Substitutions in a nanobody against a cupin domain protein

The target is a cupin domain-containing protein from the TACK group of archaea. The site addressed here combines loops with parts of several strands, and the binder, a nanobody, meets it through CDR2 and CDR3. Nothing here is measured: all structures and effects on binding are computed predictions.

Target sequence: MQVEKLFSSDKSIVLLNSNDRRIGIVLLKPGENVGFHGEGAFEEKLYILRGRGKVIIGDVEREFDEGEIVQINSCKHDVINCGNDILIYVYDCKVKH

Starting nanobody: EVQLLESGGGLVQPGGSLRLSCAASGRFSSSYIMGWFRQAPGKGREFVATILGRSNYAYYGDSVKGRFTISRDNSKNTAYLQMNSLRAEDTAVYYCAAKREGRYINLETLDDAYWGQGTQVTVSS

This is the structural model for those sequences.
Amino acid sequence: MQVEKLFSSDKSIVLLNSNDRRIGIVLLKPGENVGFHGEGAFEEKLYILRGRGKVIIGDVEREFDEGEIVQINSCKHDVINCGNDILIYVYDCKVKH
Amino acid sequence: EVQLLESGGGLVQPGGSLRLSCAASGRFSSSYIMGWFRQAPGKGREFVATILGRSNYAYYGDSVKGRFTISRDNSKNTAYLQMNSLRAEDTAVYYCAAKREGRYINLETLDDAYWGQGTQVTVSS
Repeated sequence: MQVEKLFSSDKSIVLLNSNDRRIGIVLLKPGENVGFHGEGAFEEKLYILRGRGKVIIGDVEREFDEGEIVQINSCKHDVINCGNDILIYVYDCKVKH
Repeated sequence: EVQLLESGGGLVQPGGSLRLSCAASGRFSSSYIMGWFRQAPGKGREFVATILGRSNYAYYGDSVKGRFTISRDNSKNTAYLQMNSLRAEDTAVYYCAAKREGRYINLETLDDAYWGQGTQVTVSS
């Protein structure tokens, strides 16, 4: 049996990265953003495991909380931790073609 | 190397308004995050507002949300802070900051940003 730490000092961990599918885990401290991203065509779900935050598309925001699933389809976006605790979510991105 | 120059500070009565400007020069572009911070005497620097470069999304500190509006004019390389419904506790030196947009940035601190010299805002009856 082997036990490893999921996070050390990194903000994200890639679990799968193929031409068709990207899966990983993101950790944001209060006030941190991921950075504007989301190129091409895709269907993405964010599984909010801890904390709360916002998805930003252009200058429009949509809030999310722990235990929710956020759907993002083929648009550039950012994610911001607007809460007072760490934000942890899993992203599962299906690349479309 | 970015240079920032704040202006628009002054003395205003409670409930009044002021508009601060921050003009950027040097190796600056519209992709830079711009922000406003303030420091009252004897206190640490407090986050006021940040505006993202690519999306123009504005992010506010809780104490100013609903009263202050950050904006930018990229044709003039200038950010603005419209301050309405001013209160005595808003009295501070207001600093402009700019940082190249990237990944995993703390929007409430803008670590390693370029900073202006500040402009004084005084709210007093």

Numbering is sequential along each chain and follows no antibody scheme. At the start, the CDR3 backbone pairs with the target loop running from Gly31 to Val34, while CDR2 lies against target Phe36, Ile56, Gly58, Glu61 and Ile80. Each step makes one or two substitutions in the best nanobody so far, called the template.

Introduced into the starting binder, Ser55→Gly and Leu107→Val are a large setback for predicted binding. In the template, Ser55 rests on target Gly58, while Leu107 packs against target Asn33 and Ile80 and shares a backbone hydrogen bond with target Gly31. The variant cannot be placed reliably on the target. Glycine may loosen CDR2 and valine may lack leucine's reach, but their effects cannot be separated.

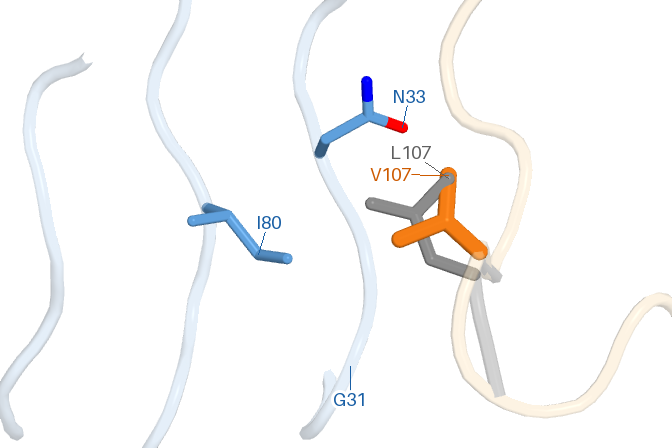
Leu107→Val beside target Gly31, Asn33 and Ile80, with the old side chain gray, the new one orange and target residues blue. Only one of the repeated predictions is pictured each time, with dashes for its possible hydrogen bonds; the text follows the consensus of the predictions, so the two can differ.

Tyr104→Met renders the modelled binder far less sticky toward the target. The tyrosine lies against target Lys11, Leu28 and Val34 and hydrogen-bonds to target Ser12, while its backbone pairs with target Asn33 and Val34. With methionine, no dependable complex emerges. A flexible, narrow side chain probably cannot stand in for the broad ring and its hydroxyl.

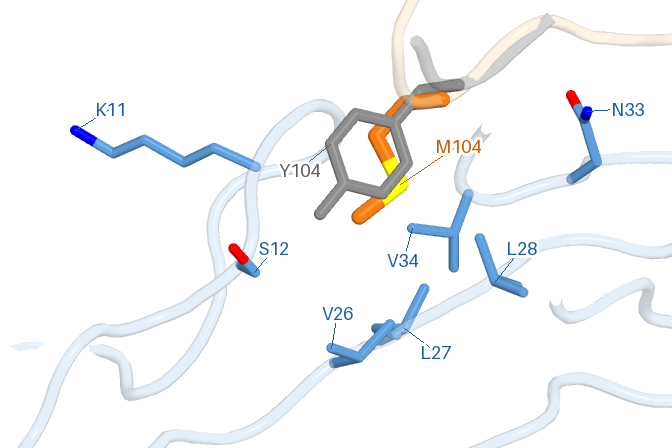
Tyr104→Met among target Lys11, Ser12, Leu28 and Val34.

Against the target, the form with Ser55→Gly and Tyr104→Gln is predicted to perform worse than the template. Gly55 only grazes the surface. Gln104 preserves the backbone pairing, touches target Leu28 and hydrogen-bonds to the backbone of target Leu27, but gives up the packing with target Lys11 and Val34 and the bond to target Ser12. The new polar contact apparently does not repay the combined losses.

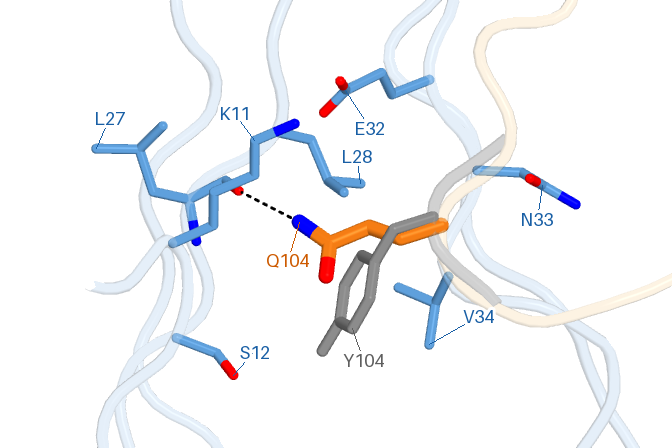
Tyr104→Gln with target Lys11, Ser12, Leu27, Leu28 and Val34.

Made together, Arg103→Met and Asn106→His are a major setback for computed binding. Arg103 lies along target Val34 and Gly35 and hydrogen-bonds to that valine's backbone, and Asn106 leans on target Glu32. Methionine's side chain cannot donate such a bond, and histidine is bulkier than asparagine. Either could matter, but the variant's position is too uncertain to tell.

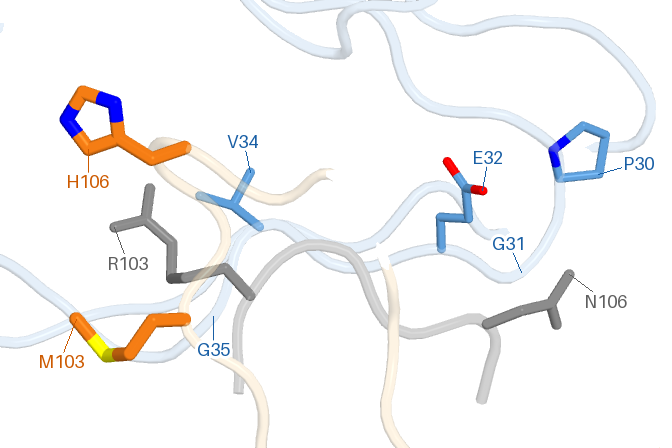
Arg103→Met and Asn106→His laid onto the template's pose, near target Glu32, Val34 and Gly35.

In the model, Arg54→Asn with Tyr59→His makes the binder stickier. Asn54 stays against target Phe36, as the arginine did. Tyr59 brushes target Gly31, Asn81 and Cys82, whereas His59 brushes only the glycine. Meanwhile, binder Leu52 and Ser55 also come to rest on target Phe36. Smaller side chains may let CDR2 settle around that ring, though neither substitution can be credited alone. Both enter the template.

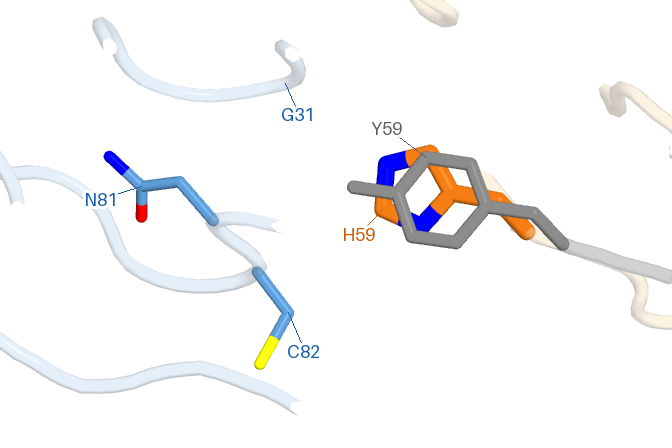
Tyr59→His near target Gly31, Asn81 and Cys82.

The form carrying Tyr104→Phe and Asn106→Leu is predicted to fare far worse than this new template. It finds no convincing placement. Phenylalanine keeps the ring that meets target Lys11, Leu28 and Val34 but lacks the hydroxyl, and leucine puts a nonpolar group where asparagine meets the charged target Glu32. Blaming the hydroxyl alone would be premature, especially as this template does not show its bond to target Ser12.

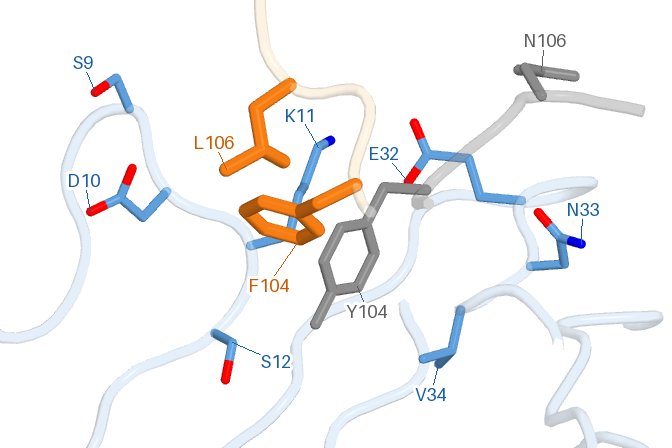
Tyr104→Phe and Asn106→Leu laid onto the template's pose, by target Lys11, Ser12, Glu32 and Val34.

Brought into CDR2, Asn54→His and Tyr57→Pro set predicted binding back. His54 holds no stable contact, and both it and binder Ser55 let go of target Phe36. Tyr57 spreads across target Lys54, Ile56, Glu61 and Ile80, of which proline reaches only Ile56. The backbone of binder Ala58 gains a hydrogen bond to target Lys54, seemingly too little to offset the lost packing.

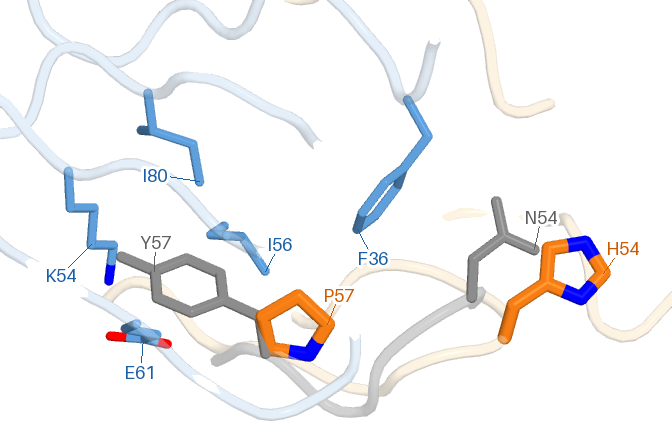
Tyr57→Pro and Asn54→His with target Phe36, Lys54, Ile56, Glu61 and Ile80.

Ser55→Tyr with His59→Leu leaves the modelled binder less sticky. Tyr55 keeps serine's contact with target Phe36 and adds target Gly58, while Leu59 loses histidine's light touch on target Gly31. These small changes do not explain the result, though they show that an added contact is no guarantee of a better design.

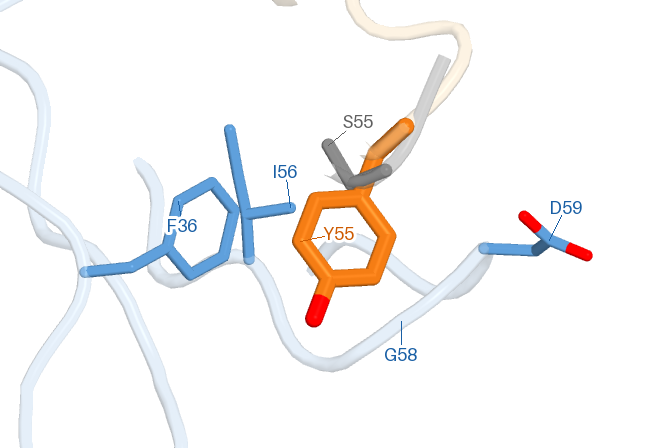
Ser55→Tyr beside target Phe36, Ile56, Gly58 and Asp59.

The Tyr104→Ile form performs far worse than the template in the prediction. No trustworthy arrangement replaces the one in which the ring covers target Lys11, Leu28 and Val34. Isoleucine is hydrophobic, but short and branched next to the backbone. Taken with the methionine result, this suggests that the position needs tyrosine's shape or polar tip as well as nonpolar surface.

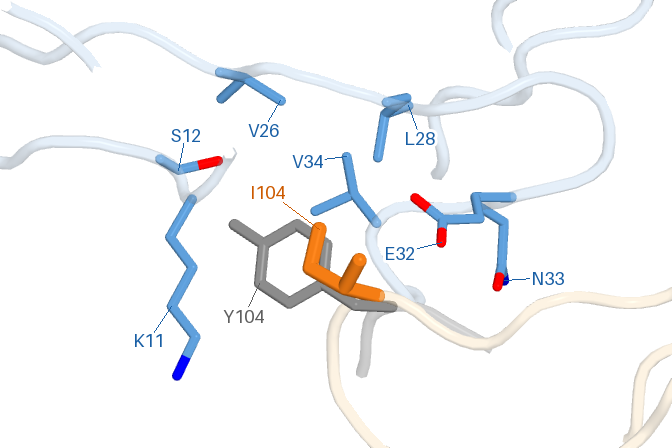
Tyr104→Ile among target Lys11, Ser12, Leu28 and Val34.

Introduced into CDR3, Gly102→Thr and Ile105→Tyr are a setback for expected binding. Thr102, like glycine, only skims target Val34 and Gly35. Tyr105 adds side-chain packing and a hydrogen bond with target Asn33, and binder Glu101 and Arg103 pick up target Phe36 and His37, respectively. However, binder positions 104 and 105 each lose backbone bonding to target Asn33, and binder Glu108 leaves target Gly31. The added bulk may disturb the pairing of the two loops.

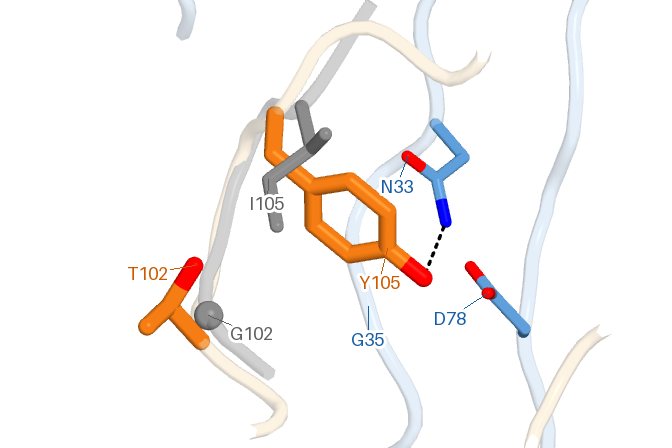
Ile105→Tyr and Gly102→Thr near target Asn33, Gly35 and Asp78.

On its own, Ile105→Asn is predicted to render the binder stickier. Isoleucine engages target Asn33 only through its backbone. Asparagine keeps those bonds and adds one from its side chain, a natural match because amides both donate and accept. Binder His59 also closes onto target Gly31, and binder Glu101 bonds to the backbone of target Phe36, though near the like charge of target Asp78. The gain comes despite binder Leu52 and Ser55 leaving target Phe36 and binder Leu107 leaving target Ile80. Asn105 joins the template.

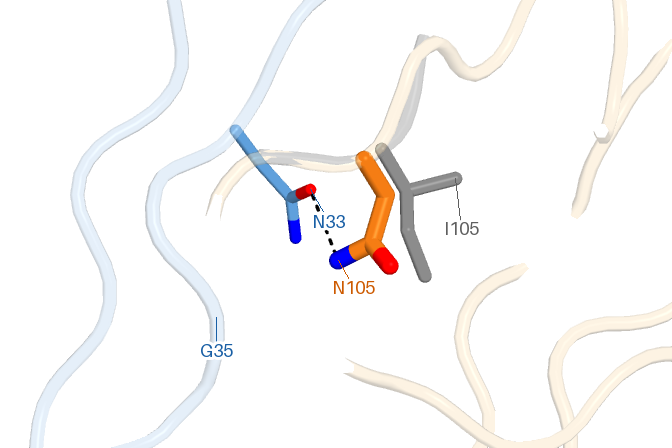
Ile105→Asn beside target Asn33 and Gly35.

The form with Tyr57→Val and Gly102→Val does far worse in the model than the updated template. Its position on the target is unresolved. Valine probably cannot span target Glu61 and Ile80 as Tyr57 does, and a branched residue at binder position 102 may restrict a bend that glycine allows. The earlier threonine result fits that idea, but neither step changes the glycine alone.

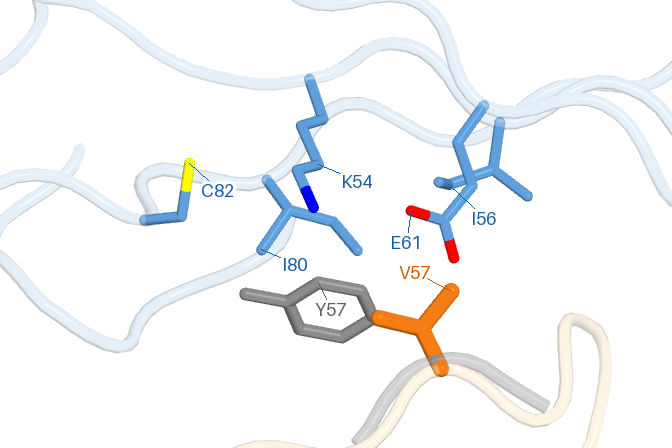
Tyr57→Val laid onto the template's pose, by target Lys54, Ile56, Glu61 and Ile80.

Introduced alone, Tyr57→Asp is a severe setback for predicted binding. Again there is no reliable complex, and this time the loss belongs to one position. Aspartate removes the ring that covers target Ile80 and would bring a negative charge toward target Glu61, so lost packing and repulsion are both plausible causes.

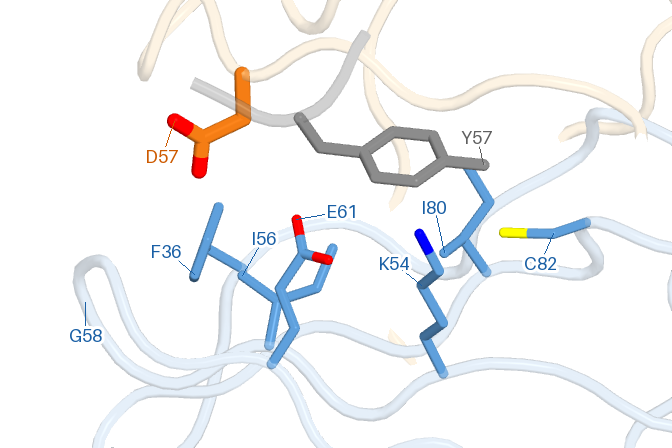
Tyr57→Asp with target Lys54, Ile56, Glu61 and Ile80.

Ser55→Val together with His59→Tyr makes the modelled binder stickier. In the template, Ser55 only grazes target Ile56 and Gly58. Valine nestles against target Phe36, Ile56 and Asp78, and its neighbor, binder Asn56, gains a backbone bond with target Gly58 and contact with target Asp59. Binder Glu101 also bonds to target Asn33. Tyr59, the starting residue restored, rests on target Gly31 just as histidine does. The contacts suggest that a compact hydrophobic group suits position 55, although valine is not tested alone. Both substitutions are carried forward.

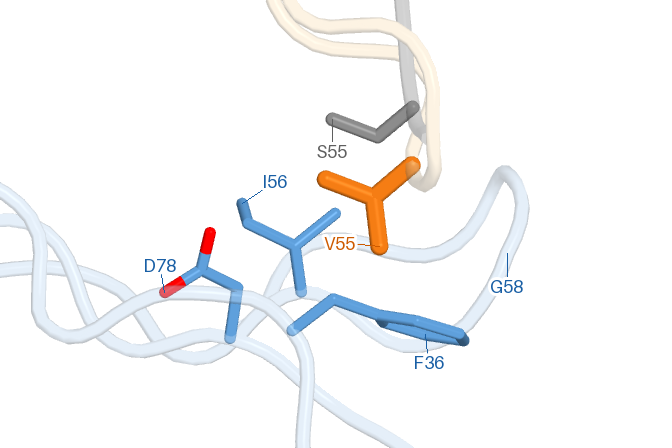
Ser55→Val among target Phe36, Ile56, Gly58 and Asp78.

Against the target, the Asn105→Lys form is expected to perform far worse than the template. Asn105 now packs against target Asn33 and bonds to it through both backbone and side chain, whereas the lysine variant has no clear placement. Long, charged and unable to accept a hydrogen bond at its tip, lysine is probably a poor replacement for a closely fitted amide.

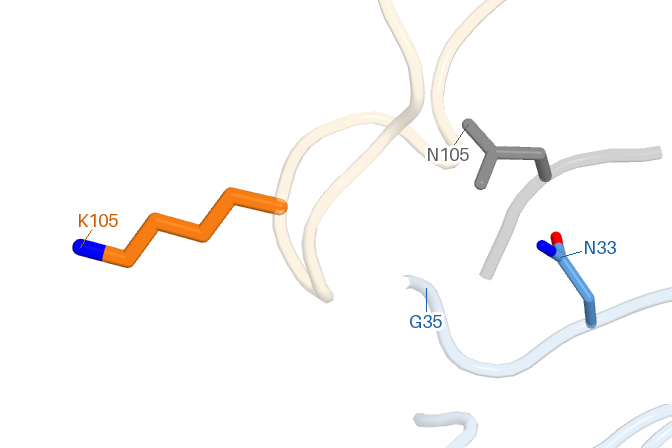
Asn105→Lys laid onto the template's pose, near target Asn33 and Gly35.

Introduced as a pair, Tyr57→Phe and Leu107→Ile are a large setback for computed binding. Phe57 retains target Ile56 but loses target Lys54, Glu61 and Ile80. Ile107 keeps the backbone bond to target Gly31, but its packing moves from target Gly31 and Asn33 to target Ile80, and binder Asn105 loses its packing against target Asn33. The hydroxyl may help seat the ring near the charged residues, and leucine's branching may suit the loop. Even conservative substitutions can together rearrange an interface.

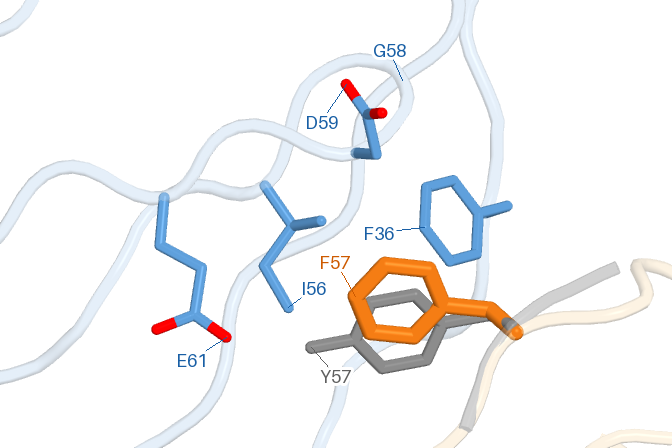
Tyr57→Phe near target Ile56, Gly58 and Glu61, with the template laid onto the variant's pose.

Tyr104→Thr with Leu107→Ser is predicted to leave the binder far less sticky. In the template, Tyr104 covers target Lys11, Ser12, Leu28 and Val34 and bonds to the serine, while Leu107 lies on target Gly31 and Asn33. The variant yields no credible complex. Two small polar side chains probably remove too much of the packing around the paired backbones, and the template stands.

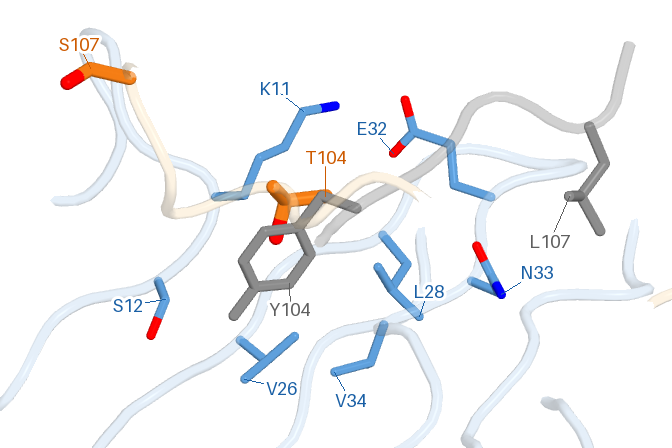
Tyr104→Thr and Leu107→Ser laid onto the template's pose, by target Lys11, Ser12, Leu28, Asn33 and Val34.

The best design overall carries Arg54→Asn, Ser55→Val and Ile105→Asn, with position 59 back at tyrosine. It is predicted to bind far better than the start, and its interface is modelled with confidence.

Final nanobody: EVQLLESGGGLVQPGGSLRLSCAASGRFSSSYIMGWFRQAPGKGREFVATILGNVNYAYYGDSVKGRFTISRDNSKNTAYLQMNSLRAEDTAVYYCAAKREGRYNNLETLDDAYWGQGTQVTVSS

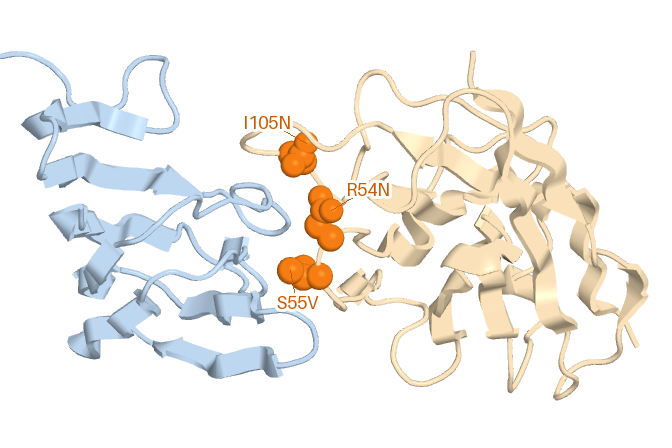
The final complex, with the target pale blue, the binder pale orange and the side chains that differ from the start as orange spheres.

The predictions favor a binder whose CDR3 backbone, at positions 104, 105 and 107, pairs with target Gly31, Asn33 and Val34. Around that pairing they favor tyrosine at 104 to cover target Lys11, Leu28 and Val34 and reach target Ser12, and a small amide at 105 to partner target Asn33. Gly102, Arg103, Asn106 and Leu107 of the binder look worth keeping, though the evidence comes only from paired substitutions. In CDR2, they favor tyrosine at 57 across target Lys54, Ile56, Glu61 and Ile80 and, less certainly, asparagine at 54 and a compact hydrophobic residue at 55 against target Phe36.

The predictions argue against replacing Tyr57 or Tyr104 of the binder, including putting an acid near target Glu61 or an aliphatic chain against target Leu28. They also disfavor lysine at 105, and added CDR3 bulk that wins side-chain contacts at the expense of backbone hydrogen bonds.